# Nanobody edits against a Sulfolobaceae selenoprotein

The starting design is a 121-residue nanobody (VHH) that sits against a mostly helical surface of a selenoprotein from Sulfolobaceae. The target sequence may be one domain of that protein.

Target: MHSVKIVYCRPCGYLDRAINLARDILAYFENVEVTLEQGKNGIFDVYLNGELIFSRYQEKRFPEHEEILKQIGKKVIIS

Starting design: QVQLQESGGGLEQPGGSLRLSCATSGVTSSIIQTGWYRQAPGKQRELVATFFVFDAELYADFVEGRFTISRDNAKNTVYLQMNGLRPEDTAVYYCHAKRRDYETGRYEDYWGQGTQVTVSS

This is the structural model for those sequences.
Amino acid sequence: MHSVKIVYCRPCGYLDRAINLARDILAYFENVEVTLEQGKNGIFDVYLNGELIFSRYQEKRFPEHEEILKQIGKKVIIS
Amino acid sequence: QVQLQESGGGLEQPGGSLRLSCATSGVTSSIIQTGWYRQAPGKQRELVATFFVFDAELYADFVEGRFTISRDNAKNTVYLQMNGLRPEDTAVYYCHAKRRDYETGRYEDYWGQGTQVTVSS
Repeated sequence: MHSVKIVYCRPCGYLDRAINLARDILAYFENVEVTLEQGKNGIFDVYLNGELIFSRYQEKRFPEHEEILKQIGKKVIIS
Repeated sequence: QVQLQESGGGLEQPGGSLRLSCATSGVTSSIIQTGWYRQAPGKQRELVATFFVFDAELYADFVEGRFTISRDNAKNTVYLQMNGLRPEDTAVYYCHAKRRDYETGRYEDYWGQGTQVTVSS
């Protein structure tokens, strides 16, 4: 079982972005659970098995779903 | 509901090439992965290469650039071009498809009967 955590700024209005990403992750990968964690100050971070794989702070943009899904698949499908 | 038929296996020399084909029929909508696994005697079945997430390709590390997955969507056929074959590539190669039934949310795995690839030592 793999785990994804999405930390998103609730007061910024990022909830729908987090939900839509979680929906796609669950649509493509069977052995994944997704946790949404509320944050603040513009955060949008994605963790895979505890490892940060995307940060809005670092990239200065939101993730494209395809880039996140590809990263997850490379780990989940092989294992 | 999904049928997979492999072809193209056989006996080769080290350094040789083979091309595997997998024709898919039946309910092919909502397939989310399609590709190839292999199983050598005494080993667990392992991923070789697969399409996932639209057109993304994933290769196992042992492939080391020697194999290429491709497909012809008009023919519902997936191919594995195997170059630089080694004796350790000897295995039964299985075509695989994973489908997600969007109405139930269930995941379904489909397997072909397998095709033997043997690389002499």

Numbering runs sequentially along each chain and follows no antibody scheme. All structures and outcomes here are computed predictions, plausible but untested by experiment.

The binder's CDR2 lies along a target helix: F54 meets E66, A56 meets K70, F52 spans K70, G73 and I77, and L58 covers K74, I77 and I78. Binder V53 touches target Y28 and L69, while I32 and Q33 of CDR1 rest on Y28 and I77 respectively. CDR3 covers target L26 to E30, where a helix runs into a loop. There binder R100 lies against A27, Y107 sits on the loop, and K98 forms a salt bridge with E30, which also has the binder's negatively charged D109 nearby.

Each mutant is compared with the baseline, the best design up to that point.

## A56I/Y107W

The predicted binding call for A56I/Y107W is a gain. Binder A56 touches only target K70, whereas the larger isoleucine also reaches E66 and L69. At binder position 107, tryptophan gives up tyrosine's hydrogen bond to the target's L26 backbone, keeps F29 and E30, and adds A27 and Y28.

Elsewhere, framework L47 settles onto target I77 and I78, binder F52 trades K70 and G73 for Y28, and V53 leaves L69. Burying more nonpolar surface probably explains the gain, though neither edit is tested alone. Both enter the baseline.

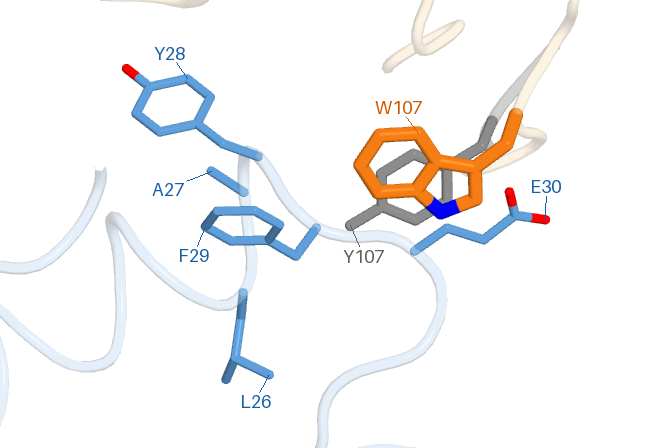
Y107W beside target L26 to E30, with the old side chain in gray, the new one in orange and target residues in blue. Dashes in these pictures mark polar contacts in a single prediction; the discussion ignores those that don't recur across predictions.

## I56N/L58D

For I56N/L58D, the result is a large loss of predicted binding. In the baseline, binder I56 covers target E66, L69 and K70, and L58 covers G73, I77 and I78. The mutant cannot be placed reliably, so its contacts are unknown. An amide and a carboxylate are costly to strip of water, and the nonpolar parts of this helix probably offer little in return. The baseline stands.

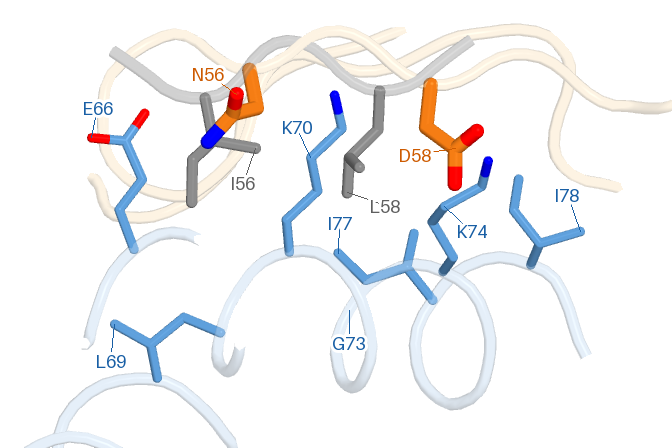
L58D and I56N with target E66, L69, K70, G73, K74, I77 and I78.

## F52L/W107F

F52L/W107F in the binder leaves predicted binding about as it is. Leucine at 52 keeps target F29 and I77 but loses Y28 and L69, while phenylalanine at 107 covers the same stretch as tryptophan, A27 to E30. Binder Q33 also loses I77, and L58 loses I78. Both edited positions appear to accept a somewhat smaller hydrophobic side chain, but neither edit is carried forward.

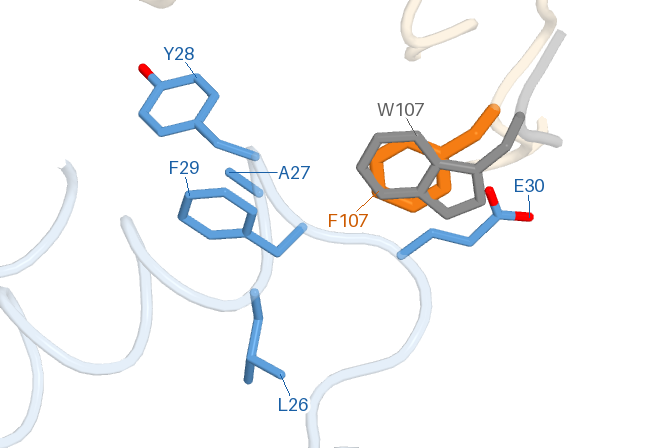
W107F with target L26, A27, Y28, F29 and E30.

## T50S/F52H

With T50S/F52H applied, binding is predicted to be greatly reduced. Binder position 50 only grazes target I77, as threonine or serine. Histidine at 52 keeps Y28, F29 and I77 and loses L69, and binder L58 loses I78.

The contacts do not explain so large a drop, since the leucine mutant tolerates similar losses. Burying a polar imidazole among hydrophobic residues may be the cost, although T50S could contribute. Both edits are dropped.

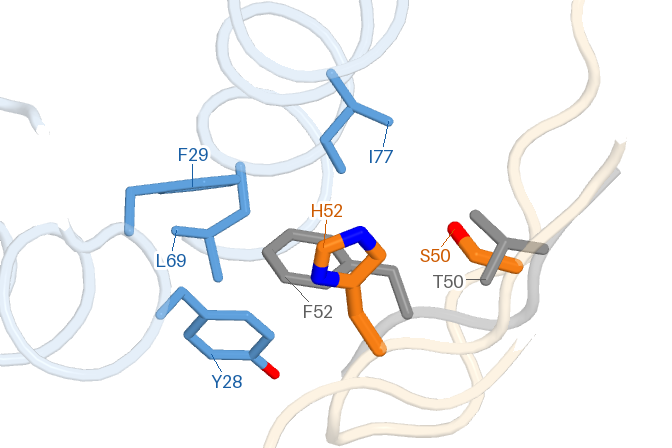
F52H and T50S with target Y28, F29, L69 and I77.

## F54Y/Y102F

F54Y/Y102F favors binding in the model. Binder F54 lies against target Y28, E66 and L69. Tyrosine keeps the last two and exchanges Y28 for D24, with which it forms a hydrogen bond. Binder position 102 only brushes A27 and Y28 with either ring, and the salt bridge from K98 to target E30 is lost.

A hydroxyl that finds a carboxylate while its ring stays on the helix is a plausible source of the gain, but Y102F may share the credit. Both edits join the baseline.

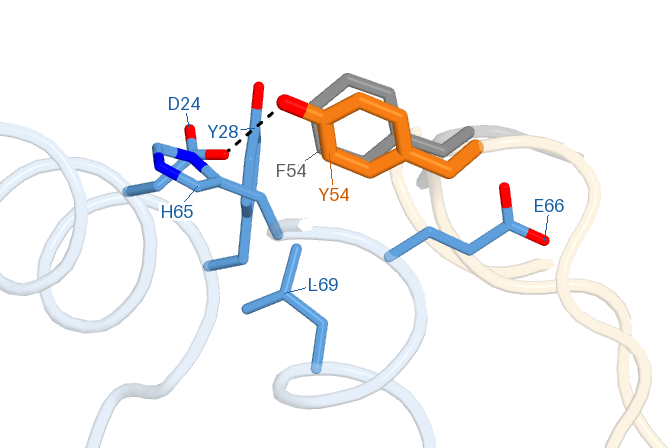
F54Y with target D24, Y28, H65, E66 and L69.

## F52I/E57I

For predicted binding, F52I/E57I is neutral. Binder F52 touches target Y28, F29 and I77, and isoleucine retains only F29. Position 57 stays at the fringe of target K70. Binder K98 regains its salt bridge with E30, while D109 again brings a like charge close to it. As with leucine, position 52 seems not to need an aromatic ring. The baseline is unchanged.

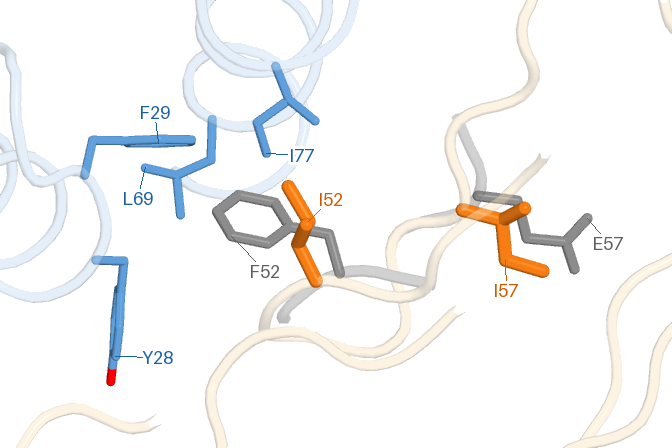
F52I and E57I with target Y28, F29, L69 and I77.

## I32Y/Y54W/R100D/W107R

The computed binding call for I32Y/Y54W/R100D/W107R is a large loss, and no dependable pose emerges. In the baseline, binder I32 rests on target Y28, Y54 hydrogen-bonds to D24, R100 hydrogen-bonds to the backbone of L26 and A27, and W107 covers Y28 to E30. Aspartate cannot donate hydrogen bonds as arginine does, and arginine is probably a poor substitute for a ring on the aromatic patch. The four effects cannot be separated, and none of the edits is kept.

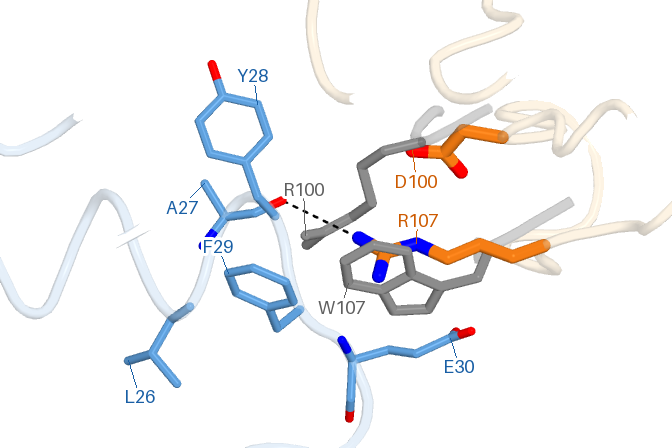
W107R and R100D with target L26 to E30.

## Y54K/Y59W

For Y54K/Y59W, modelled binding falls below the baseline. Binder Y54 hydrogen-bonds to target D24 and lies against E66 and L69, whereas lysine finds no lasting partner despite the nearby acids. Binder position 59 only skims I78 with either side chain. Losing the tyrosine's contacts is the likelier cause, and the baseline stays.

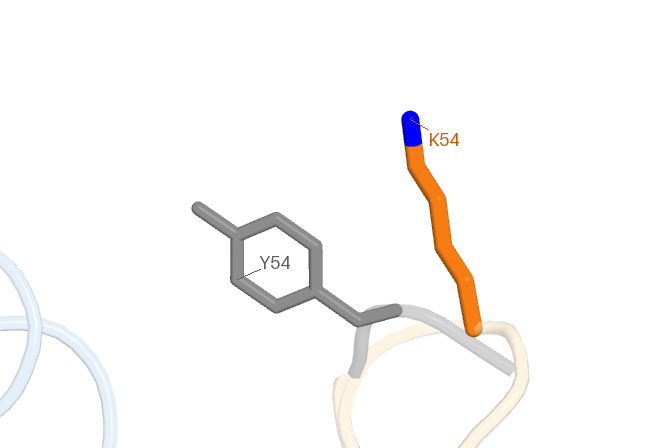
Y54K, with the old binder laid onto the new pose and no target residue near enough to draw.

## Y54K/F102V

Y54K/F102V in the binder weakens predicted binding. Lysine again loses the tyrosine's hold on target D24 and L69, this time just grazing E66. Valine at 102 gives up a faint contact with A27 and Y28. Binder F52 gains L69 and K98 pairs with E30, without making up the difference. Two losses that share Y54K point toward the lysine, and neither edit is retained.

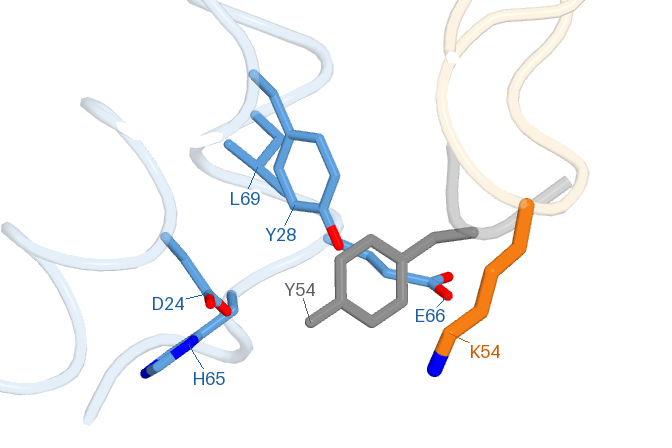
Y54K with target D24, Y28, H65, E66 and L69.

## Y54R/I56Q/L58D/W107Y

With Y54R/I56Q/L58D/W107Y applied, expected binding is sharply reduced, and the model finds no convincing placement. Binder Y54, I56 and L58 normally line the target helix from E66 to I78, and all three become charged or strongly polar. Position 107, on target Y28 to E30, returns to the tyrosine that the starting design accommodates. That makes the CDR2 edits the stronger suspects, in line with I56N/L58D. The mutant is set aside.

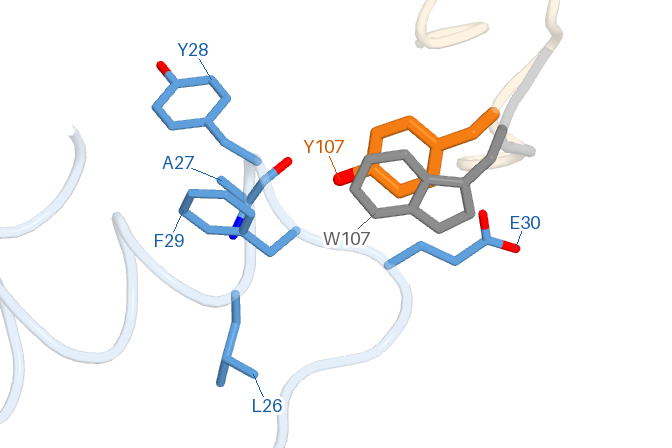
W107Y with target L26 to E30, the mutant laid onto the earlier design's pose.

## Y54T/L58I

Y54T/L58I strongly disfavors binding in the model. Threonine at 54 holds none of tyrosine's contacts with target D24, E66 and L69, probably because it is too short. Isoleucine at 58 keeps G73 and I78 but trades I77 for K74. Binder I56 loses L69 as F52 gains it, and K98 pairs with E30. The drop exceeds those with Y54K, so side-chain shape at 58 may matter too, though L58I is not isolated. The baseline holds.

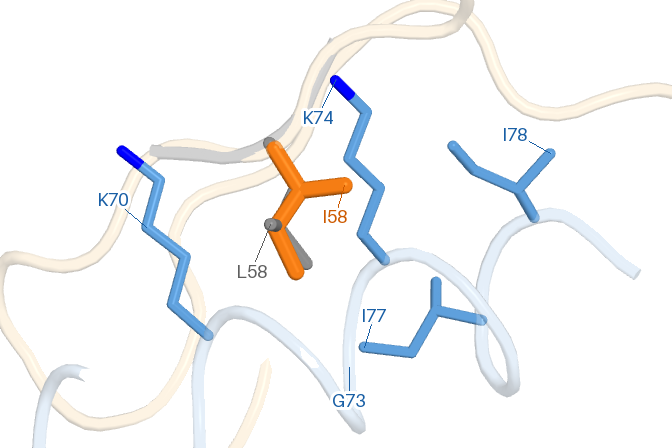
L58I with target K70, G73, K74, I77 and I78.

## T34E/F52I/V53P/R100N

For predicted binding, T34E/F52I/V53P/R100N is beneficial. Binder position 34 has no stable target contact before or after. Isoleucine at 52 keeps F29 and loses Y28 and I77, while proline at 53 rests on Y28 as valine does. Asparagine at 100 keeps the hydrogen bond to the A27 backbone but not the one to L26.

Binder Y54 now leans on H65 in place of D24, while still hydrogen-bonding to D24. K98 regains its salt bridge with target E30, with D109 close by. These contacts do not clearly explain the gain; proline may stiffen CDR2 in a suitable shape. All four edits enter the baseline.

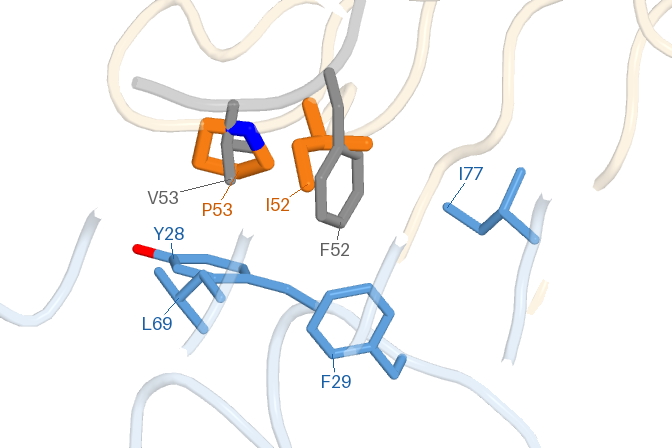
F52I and V53P with target Y28, F29, L69 and I77.

## F102Y/D109Y

The predicted binding call for F102Y/D109Y is a loss. Binder position 102 lies against target A27 with either ring, and tyrosine at 109 replaces a like charge near E30 with a hydrogen bond to it. That looks favorable, so the contacts leave the loss unexplained. The hydroxyl at 102 or the bulk at 109 may carry a cost, and neither edit is kept.

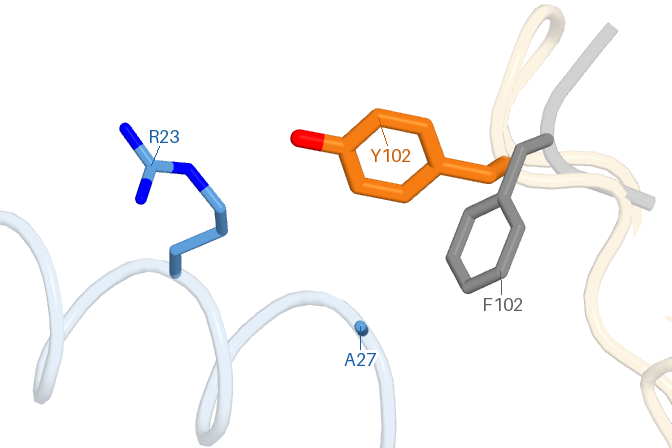
F102Y with target R23 and A27.

## P53L/Y59W

For P53L/Y59W, computed binding falls far below the baseline. Leucine at 53 still touches target Y28, and position 59 remains at the edge of I78. The main change is at binder Y54, which loses its hydrogen bond to D24 and its contacts with H65 and E66, while I52 gains I77. In this baseline, proline may help position the neighboring tyrosine, although Y59W cannot be excluded as a cause. Both edits are dropped.

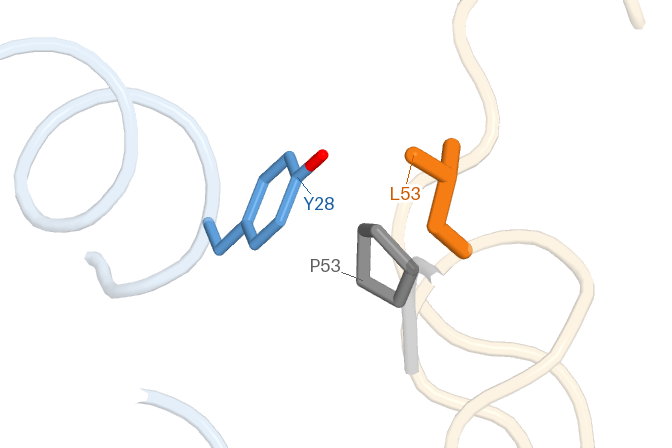
P53L with target Y28.

## I32Y/Y54R/Y59W/D109T

I32Y/Y54R/Y59W/D109T in the binder weakens modelled binding. Tyrosine at 32 stays on target Y28, position 59 still only brushes I78, and threonine at 109 removes the like charge near E30. Arginine at 54 forms salt bridges with D24 and E66 and keeps H65, but loses L69.

Binder L58 also loses I78, and both N100 and F102 lose their hold on A27. The new charge pairs apparently do not repay these scattered losses, and the baseline stands.

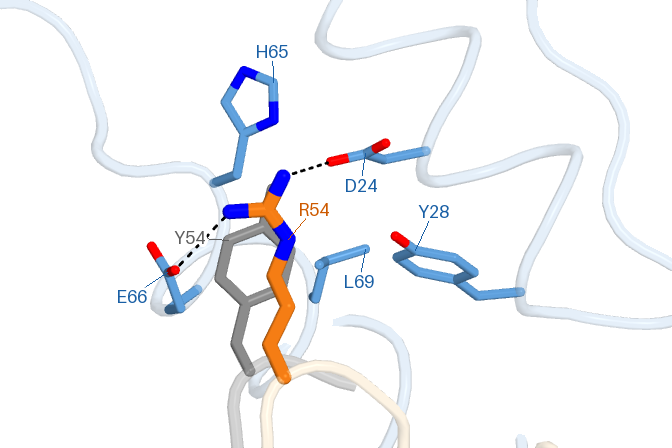
Y54R with target D24, Y28, H65, E66 and L69.

## T50I/Y54W

With T50I/Y54W applied, binding is expected to be much reduced. Isoleucine at 50 turns a faint contact with target I77 into a firm one, and binder Q33 gains a hydrogen bond to the Y28 backbone. Tryptophan at 54 keeps H65, E66 and L69 but loses the hydrogen bond to D24. That missing bond, or crowding from either larger side chain, may account for the drop. Neither edit is carried forward.

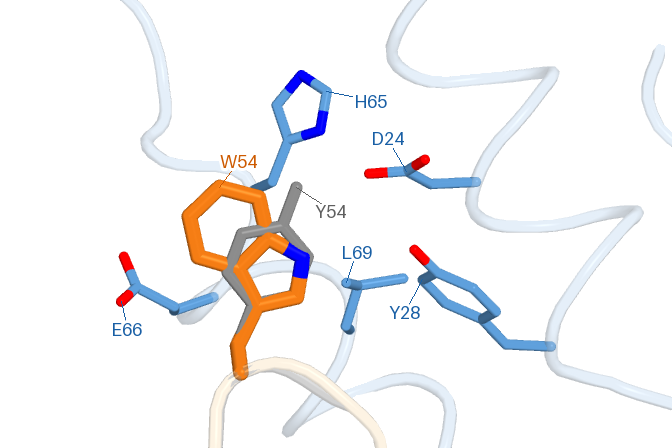
Y54W with target D24, Y28, H65, E66 and L69.

## I52V/P53V/L58R/Y59P

I52V/P53V/L58R/Y59P strongly disfavors predicted binding, leaving no pose reliable enough to read. In the baseline, binder I52 touches target F29, P53 touches Y28, L58 covers G73, I77 and I78, and Y59 grazes I78. Arginine would bring a charge onto the hydrophobic patch under 58, and proline at 59 could distort the adjoining backbone. Either might contribute, as might the two valines. The baseline is unchanged.

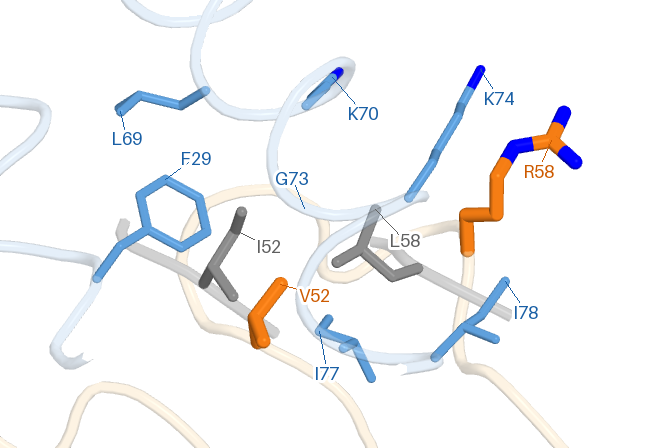
L58R and I52V with target F29, L69, K70, G73, K74, I77 and I78.

## P53Y/Y54V

For modelled binding, P53Y/Y54V is detrimental. Tyrosine at 53 keeps proline's contact with target Y28 and takes over much of Y54's role, hydrogen-bonding to D24 and reaching E66 and L69. Valine at 54 makes no sustained contact, and neither residue reaches H65. Moving the tyrosine one place seems to recover only part of what the proline and tyrosine provide together. The edits are not kept.

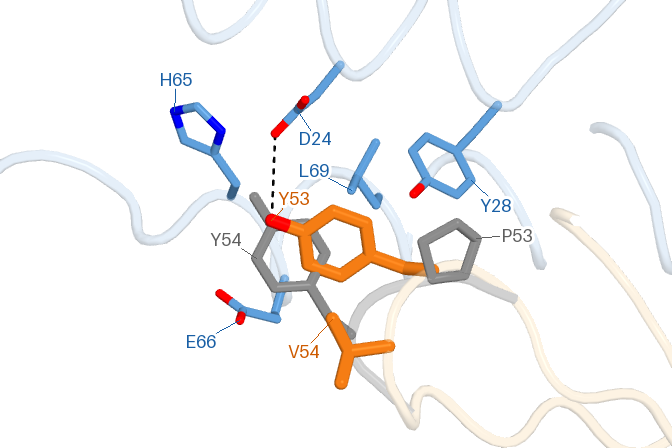
P53Y and Y54V with target D24, Y28, H65, E66 and L69.

## T34E/F52I/V53P/F54Y/A56I/R100N/Y102F/Y107W

Together, these retained edits make the best design overall, which is predicted to bind far better than the start and has a confidently modelled interface.

Final design: QVQLQESGGGLEQPGGSLRLSCATSGVTSSIIQEGWYRQAPGKQRELVATFIPYDIELYADFVEGRFTISRDNAKNTVYLQMNGLRPEDTAVYYCHAKRNDFETGRWEDYWGQGTQVTVSS

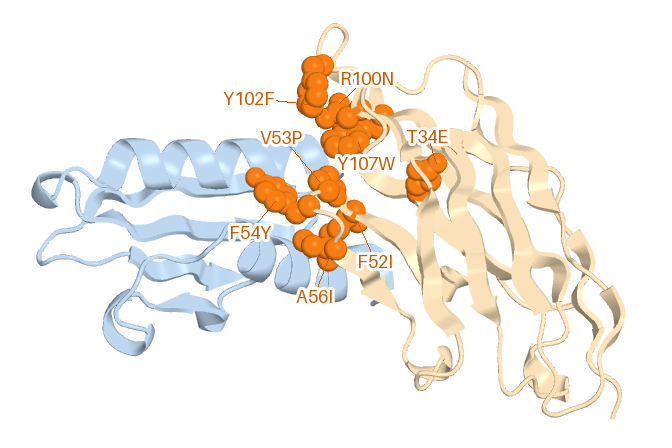
The whole final complex, with the target in pale blue, the binder in pale orange and side chains that differ from the start as orange spheres.

## What the target wants from a binder

The predictions favor a hydrophobic strip along the target helix, with binder I56 on E66, L69 and K70, and binder L58 and framework L47 on I77 and I78. At binder position 54 they favor tyrosine, which combines a ring against H65, E66 and L69 with a hydrogen bond to D24. Proline at 53 suits the spot over target Y28, and position 52 accepts phenylalanine, leucine or isoleucine against F29.

In CDR3, the favored arrangement has tryptophan or phenylalanine at 107 over target Y28 to E30. It also has a hydrogen-bond donor at 100 for the A27 backbone, F102 beside A27, and K98 paired with E30.

The predictions argue against polar side chains at binder positions 52 and 56, charge at 58, and replacing Y54. Mutants that add salt bridges at 54 or remove the like charge at 109 still fare worse. Because every mutant combines edits, these preferences are inferences, but they consistently favor preserving the nonpolar fit and the tyrosine's hydrogen bond to target D24.